Biochemist: The target is an archaeal polymerase nucleotidyl transferase domain-containing protein: MRFSTVLLRIVQRKEEIFRNYREYGRRLKEAFREVLGDGGVRVIIFGSVVRGNYSPLSDLDVLVVSRRAGEVRYGETVERVEEKLGERLVGVEFHLVTPEVFEGWYRKFLDVYEEV

The starting minibinder is: SRKARLLRLYLRVMGVLERFADAEGVPEDVATEMYRRVHRAYRRGRLVLDPSLPPRGVSRRLWRRFVRRVRRIQ

The predicted pose of the binder on its target:
Amino acid sequence: MRFSTVLLRIVQRKEEIFRNYREYGRRLKEAFREVLGDGGVRVIIFGSVVRGNYSPLSDLDVLVVSRRAGEVRYGETVERVEEKLGERLVGVEFHLVTPEVFEGWYRKFLDVYEEV
Amino acid sequence: SRKARLLRLYLRVMGVLERFADAEGVPEDVATEMYRRVHRAYRRGRLVLDPSLPPRGVSRRLWRRFVRRVRRIQ
């Protein structure tokens, strides 16, 4: 199967994000703090990118822990974050959760991760 | 297995997106939004696309035509 110019450019954009995930994490933490109005936001990156075994089909998995997570709409929140970044992200999967959901569900499944 | 079947379907849908974008002259930013929607569906474990809910910046007409093509390979 041949990749087209469009798909190749999408893969290249994903690789840029994956190779620079720590920097993206820091930028995302600041953007989420501002958009959610919550200085206590935690940003935790996990999954294949952190393990170092990602492929073009992978995502950067980003946990965003905030007490405000239940008060906002997911799509609108991500849109505002991308506006703050000045960039439409490709290959990033956000998990916007409250501390209760994080402790009750996600913490059990984290093996290799990095908190921003 | 079921995971392998979903992956093969996803790759086929990516092929459809490629040919569709080329044939329709879809700009890169529009194709990126279409990709984001397809990839999210794949990550959710169900490659189901809703023709009535186009991605941001993608016209309803263009999106419906794409989804129709995707449905033909499912």
């Amino acid at each position: 199967m041949r990749f087209s110019t469009v798909l190749l450019r999408i893969v290249q954009r994903k690789e840029e994000i994956f190779r620079n995930y720590r920097e993206y994490g820091r930028r995302l933490k600041e953007a989420f703090r501002e958009v959610l109005g919550d200085g206590g936001v935690r940003v935790i990156i996990f999954g294949s990118v952190v393990r170092g075994n990602y492929s073009p089909l992978s995502d950067l998995d980003v946990l965003v822990v905030s007490r405000r997570a239940g008060e906002v709409r997911y799509g609108e929140t991500v849109e505002r974050v991308e506006e703050k970044l000045g960039e439409r992200l490709v290959g990033v999967e956000f998990h916007l959760v409250t501390p209760e959901v994080f402790e009750g569900w996600y913490r059990k499944f984290l093996d290799v991760y990095e908190e921003v | 297995s079921r995971k392998a079947r979903l992956l093969r379907l996803y790759l086929r849908v990516m092929g459809v997106l490629e040919r569709f974008a080329d044939a329709e002259g879809v700009p890169e930013d529009v194709a990126t939004e279409m990709y984001r929607r397809v990839h999210r569906a794949y990550r959710r474990g169900r490659l189901v696309l809703d023709p009535s809910l186009p991605p941001r910046g993608v016209s309803r007409r263009l999106w419906r035509r794409f989804v129709r093509r995707v449905r033909r390979i499912q």

Structural biologist: All structures and effects here come from computational prediction, so real binding may differ.

Biochemist: What does Gly25Asp + Thr32Ile do in the binder?

Structural biologist: It is predicted to strengthen binding and becomes the parent. In helix 2, position 32 trades a hydrogen bond to target Arg13 for hydrophobic packing against target Ile10 and Val90. Loop position 25 has no stable contact either way. Neither substitution can be credited alone.

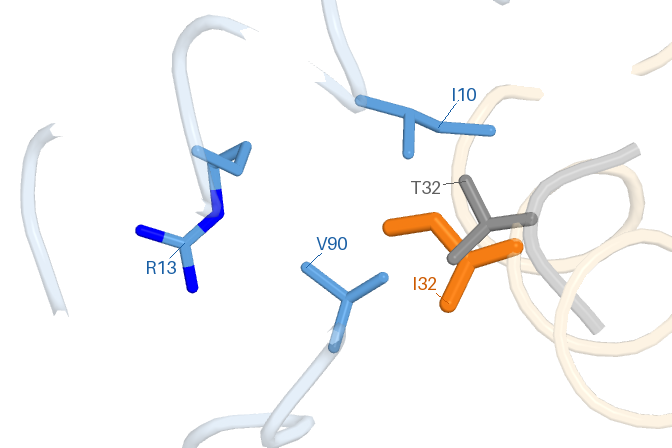
Thr32Ile with target Ile10, Arg13 and Val90, showing the old side chain in gray, the new in orange and target residues in blue. Only one of the repeated predictions is pictured each time, with dashes for its possible hydrogen bonds; the text goes by what most predictions agree on, which may be fewer bonds.

Biochemist: How about Glu18Thr + His39Lys?

Structural biologist: Predicted binding is much weaker, with no reliable placement of the binder. In the parent, Glu18 in helix 1 rests against target Thr5 and Leu7, while His39 in helix 2 hydrogen-bonds to target Asp59. Either substitution could be responsible.

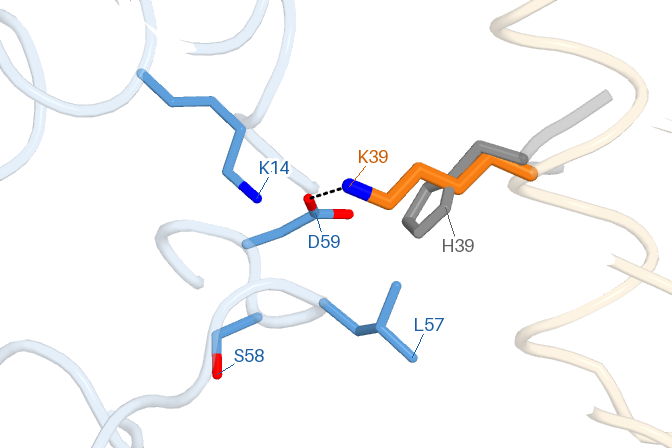
His39Lys with target Lys14, Leu57, Ser58 and Asp59.

Biochemist: And Glu33Trp + Arg43Lys?

Structural biologist: This is predicted to weaken binding, and the docking becomes uncertain. Both positions, in helix 2, form salt bridges in the parent: Glu33 with target Arg88, Arg43 with target Asp59. Tryptophan removes one charge and lysine shortens the other's reach, though their effects cannot be separated.

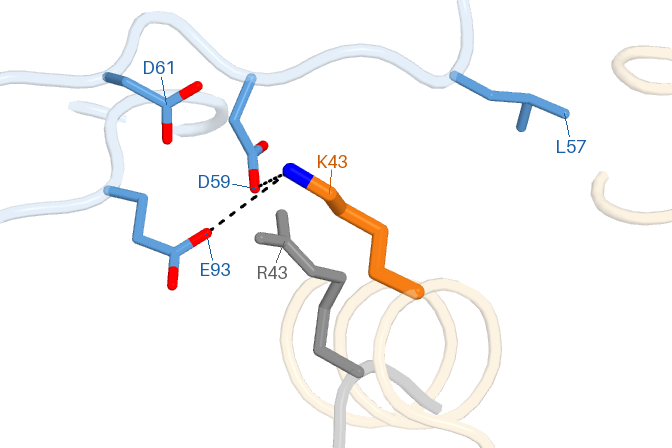
Arg43Lys with target Leu57, Asp59, Asp61 and Glu93.

Biochemist: What happens with Glu18Asn + Arg36Met?

Structural biologist: Binding is expected to weaken. Asn18 hydrogen-bonds to target Ser4 instead of packing on Thr5 and Leu7. In helix 2, Met36 lies against target Arg88 without arginine's charge repulsion, but gives up the salt bridge to target Glu82. That loss may outweigh the gains.

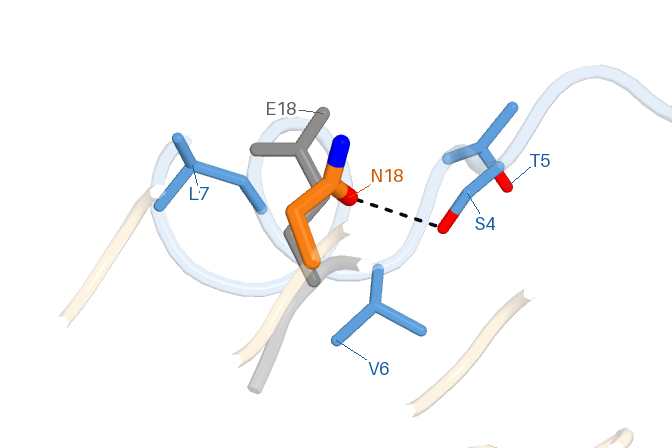
Glu18Asn with target Ser4, Thr5, Val6 and Leu7.

Biochemist: What about His39Asn alone?

Structural biologist: It is predicted to weaken binding sharply, leaving no trustworthy binding geometry. Asparagine can donate hydrogen bonds too, so histidine's bond to target Asp59 may depend on the ring's reach and shape.

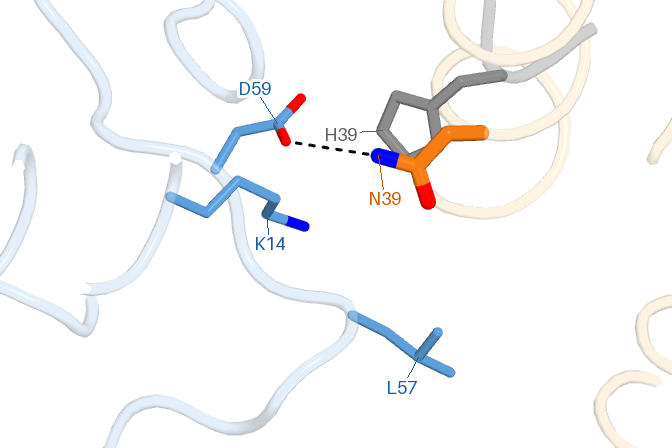
His39Asn with target Lys14, Leu57 and Asp59.

Biochemist: And Asp29Glu?

Structural biologist: Predicted binding is essentially unchanged, so the parent stays. Asp29 in helix 2 only grazes target Arg88, whereas the longer glutamate forms a salt bridge with target Arg13. An added ion pair need not help, perhaps because both charges give up favorable contact with water.

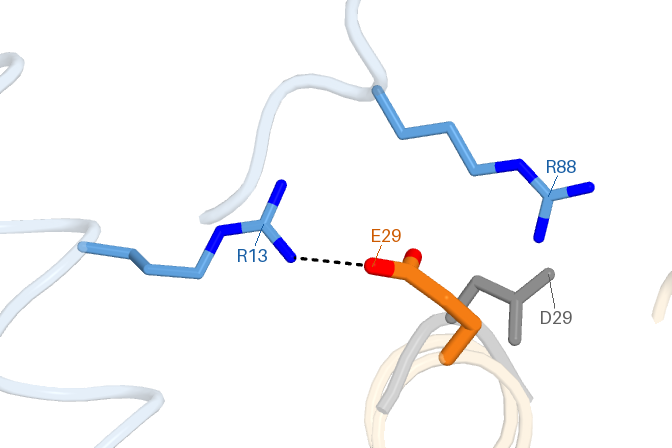
Asp29Glu with target Arg13 and Arg88.

Biochemist: How does Tyr10His + Ala21Arg fare?

Structural biologist: The pair is predicted to weaken binding greatly, and the binder's position becomes unreliable. In the parent's helix 1, Tyr10 packs against target Leu57 and Ala21 against target Val6. A more polar ring and a bulky charge may both suit those hydrophobic partners poorly.

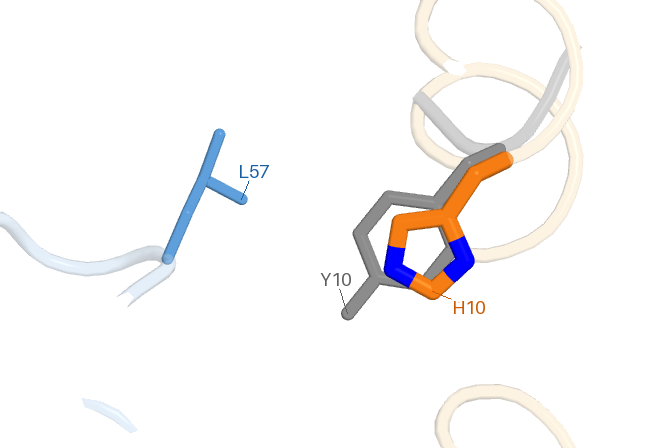
Tyr10His with target Leu57, the variant superimposed on the parent's pose.

Biochemist: What of Pro27Ser + Ile32Thr?

Structural biologist: This variant is predicted to strengthen binding and is the new parent. The restored Thr32 regains its hydrogen bond to target Arg13 and packs on Val90, though no longer on Ile10. Binder Asp29 now pairs with target Arg88. Loop position 27 makes no lasting contact before or after, so any contribution from it is probably indirect.

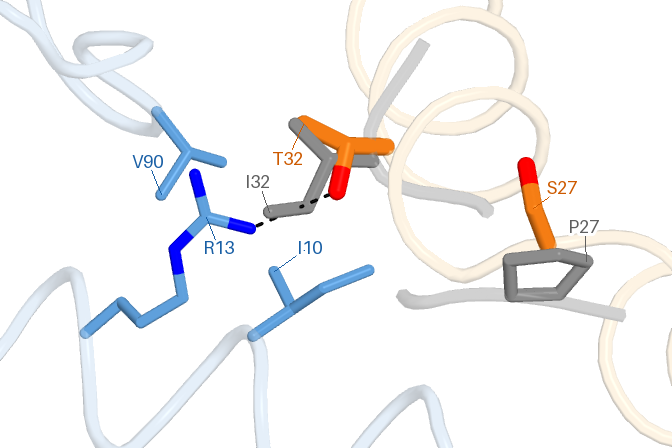
Ile32Thr and Pro27Ser with target Ile10, Arg13 and Val90.

Biochemist: And Arg43Ser?

Structural biologist: Weaker binding is predicted. Arg43 packs against target Asp59 and forms a salt bridge with it, while short, neutral serine hardly reaches it. Binder Asp29, Thr32 and His39 also lose contacts, suggesting that the arginine helps seat helix 2.

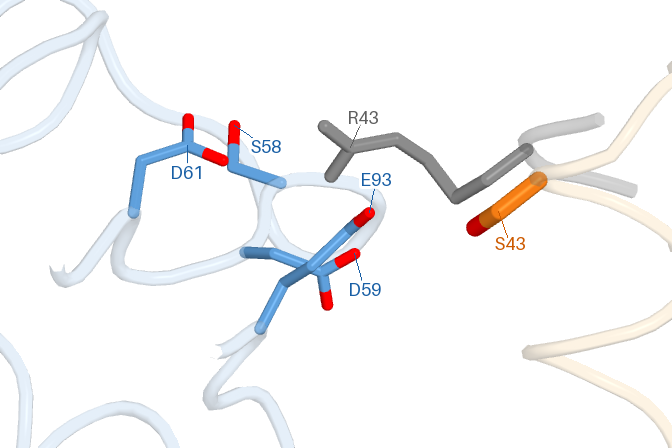
Arg43Ser with target Ser58, Asp59, Asp61 and Glu93.

Biochemist: What does Glu28Trp + Tyr35Met do?

Structural biologist: Expected binding drops steeply, and no convincing docked arrangement emerges. In the parent's helix 2, Glu28 forms salt bridges with target Arg9 and Arg13. Tyr35 packs against target Ile10, Lys14 and Val90 and hydrogen-bonds to Lys14. Losing either the charge or the hydroxyl-bearing ring could be costly.

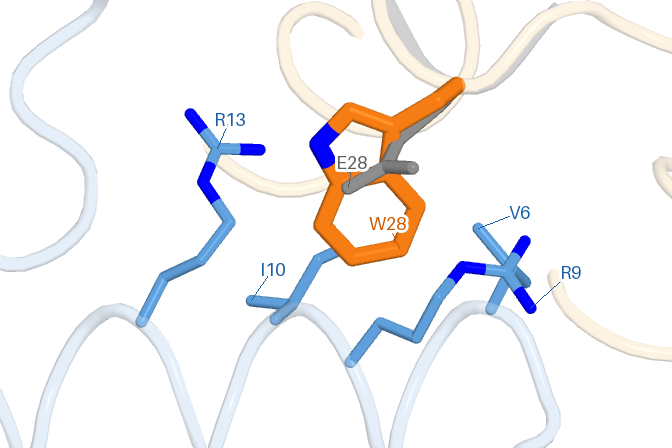
Glu28Trp with target Val6, Arg9, Ile10 and Arg13, the variant overlaid on the parent's pose.

Biochemist: How about Glu18Asp + Arg56Glu?

Structural biologist: Together they are predicted to weaken binding substantially. Position 18 shifts from contacts with target Thr5 and the Leu7 backbone to packing on Phe3, Ser4 and Leu7, with hydrogen bonds to Ser4. At loop position 56, a salt bridge with target Glu79 becomes a like-charge encounter, the likelier cause.

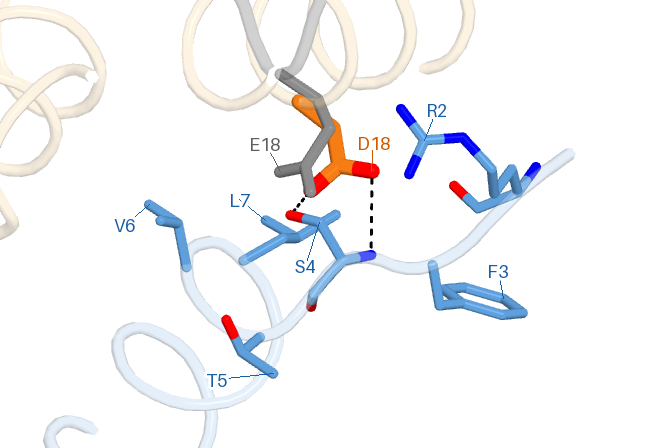
Glu18Asp with target Arg2, Phe3, Ser4, Thr5, Val6 and Leu7.

Biochemist: And Leu49Phe?

Structural biologist: It is predicted to strengthen binding greatly and is carried forward. Neither side chain at this loop position holds a contact with the target. Yet binder Met14, Leu17 and Glu18 now pack against target Phe3, while binder Thr32 loses its contacts with target Arg13 and Val90, and Glu28 its bridge to Arg13. The larger ring may adjust how the binder presents helix 1.

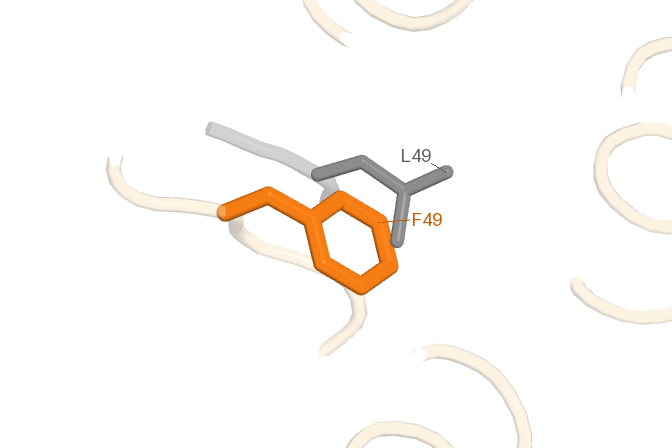
Leu49Phe, with no target residue near enough to draw.

Biochemist: What happens with Thr32Ile + Arg56Lys?

Structural biologist: A large loss of binding is predicted. Thr32 only brushes the target in this parent, while Ile32 packs on target Arg88. Lys56 keeps the salt bridge to target Glu79 but not arginine's bridge to Glu82. Since Ile32 also appears in an earlier parent, I suspect the lysine, though it is not isolated.

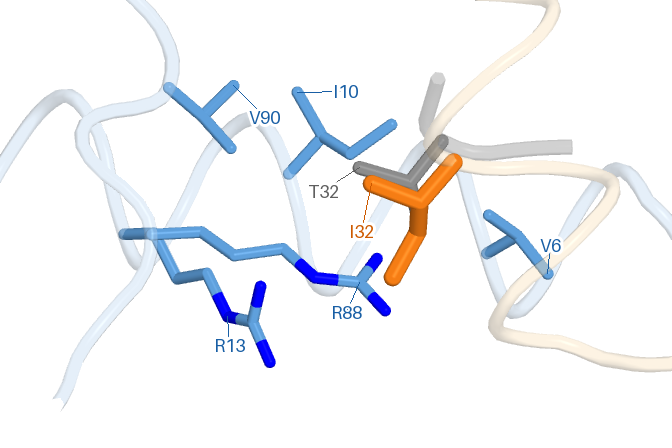
Thr32Ile with target Val6, Ile10, Arg13, Arg88 and Val90.

Biochemist: And Tyr42Phe?

Structural biologist: Removing that hydroxyl is predicted to weaken binding markedly. Tyr42 in helix 2 just skims target Leu57, and phenylalanine makes no steady contact, which hardly explains so large an effect. Binder Met14, Leu17 and Ala21 leave target Phe3, however, and restored contacts with target Arg13 apparently do not compensate.

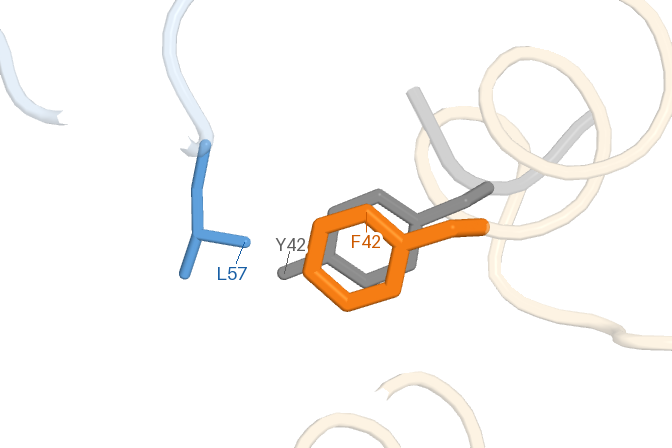
Tyr42Phe with target Leu57.

Biochemist: What about Asp25Asn?

Structural biologist: Predicted binding falls far below the parent's. Asp25 only just reaches target Met1, and asparagine has no stable contact. Again binder Met14 and Leu17 come off target Phe3, and binder Asp22 loses its hydrogen bond to the Phe3 backbone. The loop's negative charge may help maintain that arrangement.

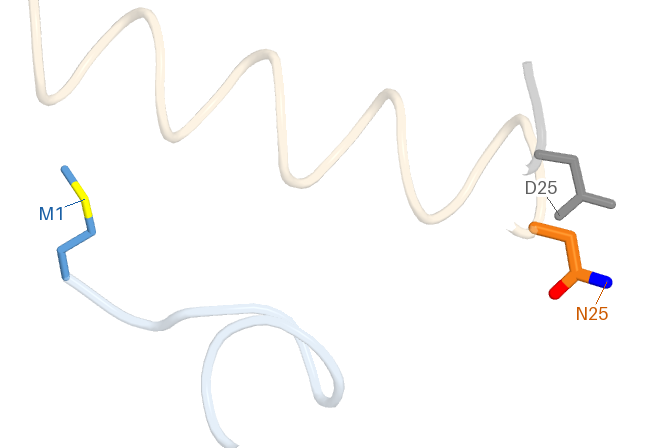
Asp25Asn with target Met1.

Biochemist: How does Ala31Val + Arg40Trp fare?

Structural biologist: It is predicted to weaken binding severely. In helix 2, Val31 packs against target Phe3 and Val6 as alanine does, but binder Ala21 loses Phe3, perhaps through crowding. Arg40 hydrogen-bonds to and packs on target Tyr74, which tryptophan scarcely touches. Either change could be the cause.

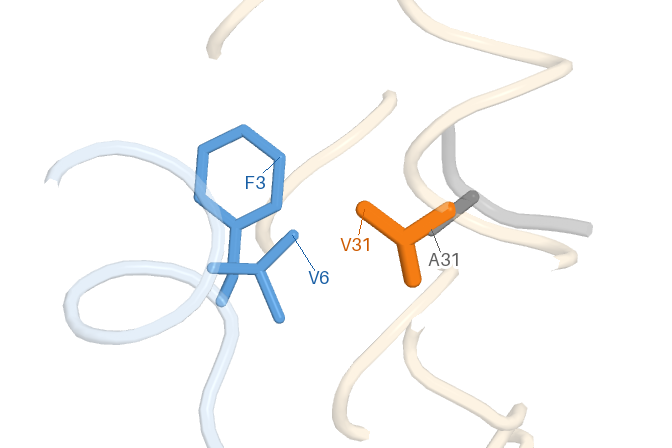
Ala31Val with target Phe3 and Val6.

Biochemist: Which design is best overall?

Structural biologist: The one carrying Gly25Asp + Pro27Ser + Leu49Phe, with a confidently modelled interface and much stronger predicted binding than the start: SRKARLLRLYLRVMGVLERFADAEDVSEDVATEMYRRVHRAYRRGRLVFDPSLPPRGVSRRLWRRFVRRVRRIQ

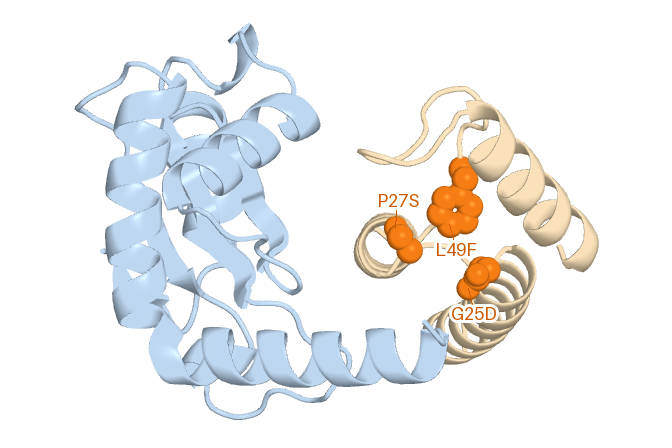
The final complex, with the target in pale blue, the binder in pale orange and side chains that differ from the start as orange spheres.

Biochemist: So what does this target want from a binder?

Structural biologist: The predictions favor close, largely hydrophobic packing around target Phe3, supplied by binder Met14, Leu17, Glu18 and the small Ala21 and Ala31. They also favor aromatic rings on hydrophobic patches: binder Tyr35 against target Leu7, Ile10 and Val90, and binder Tyr10 against target Leu57.

Elsewhere they favor complementary charges. Binder Glu28 meets target Arg9, and binder Asp29 and Glu33 meet target Arg88. Binder Arg43 pairs with target Asp59, Asp61 and Glu93, and binder Arg36 and Arg56 serve the acidic patch at target Glu79 and Glu82. Hydrogen bonds join binder His39 to target Asp59 and binder Arg40 to target Tyr74.

Single substitutions most directly support His39 and Arg43, along with Asp25, Tyr42 and Phe49, which seem to act indirectly. The predictions argue against shortening or neutralizing the arginines, placing an acid opposite target Glu79, or assuming that a conservative substitution with little target contact is harmless.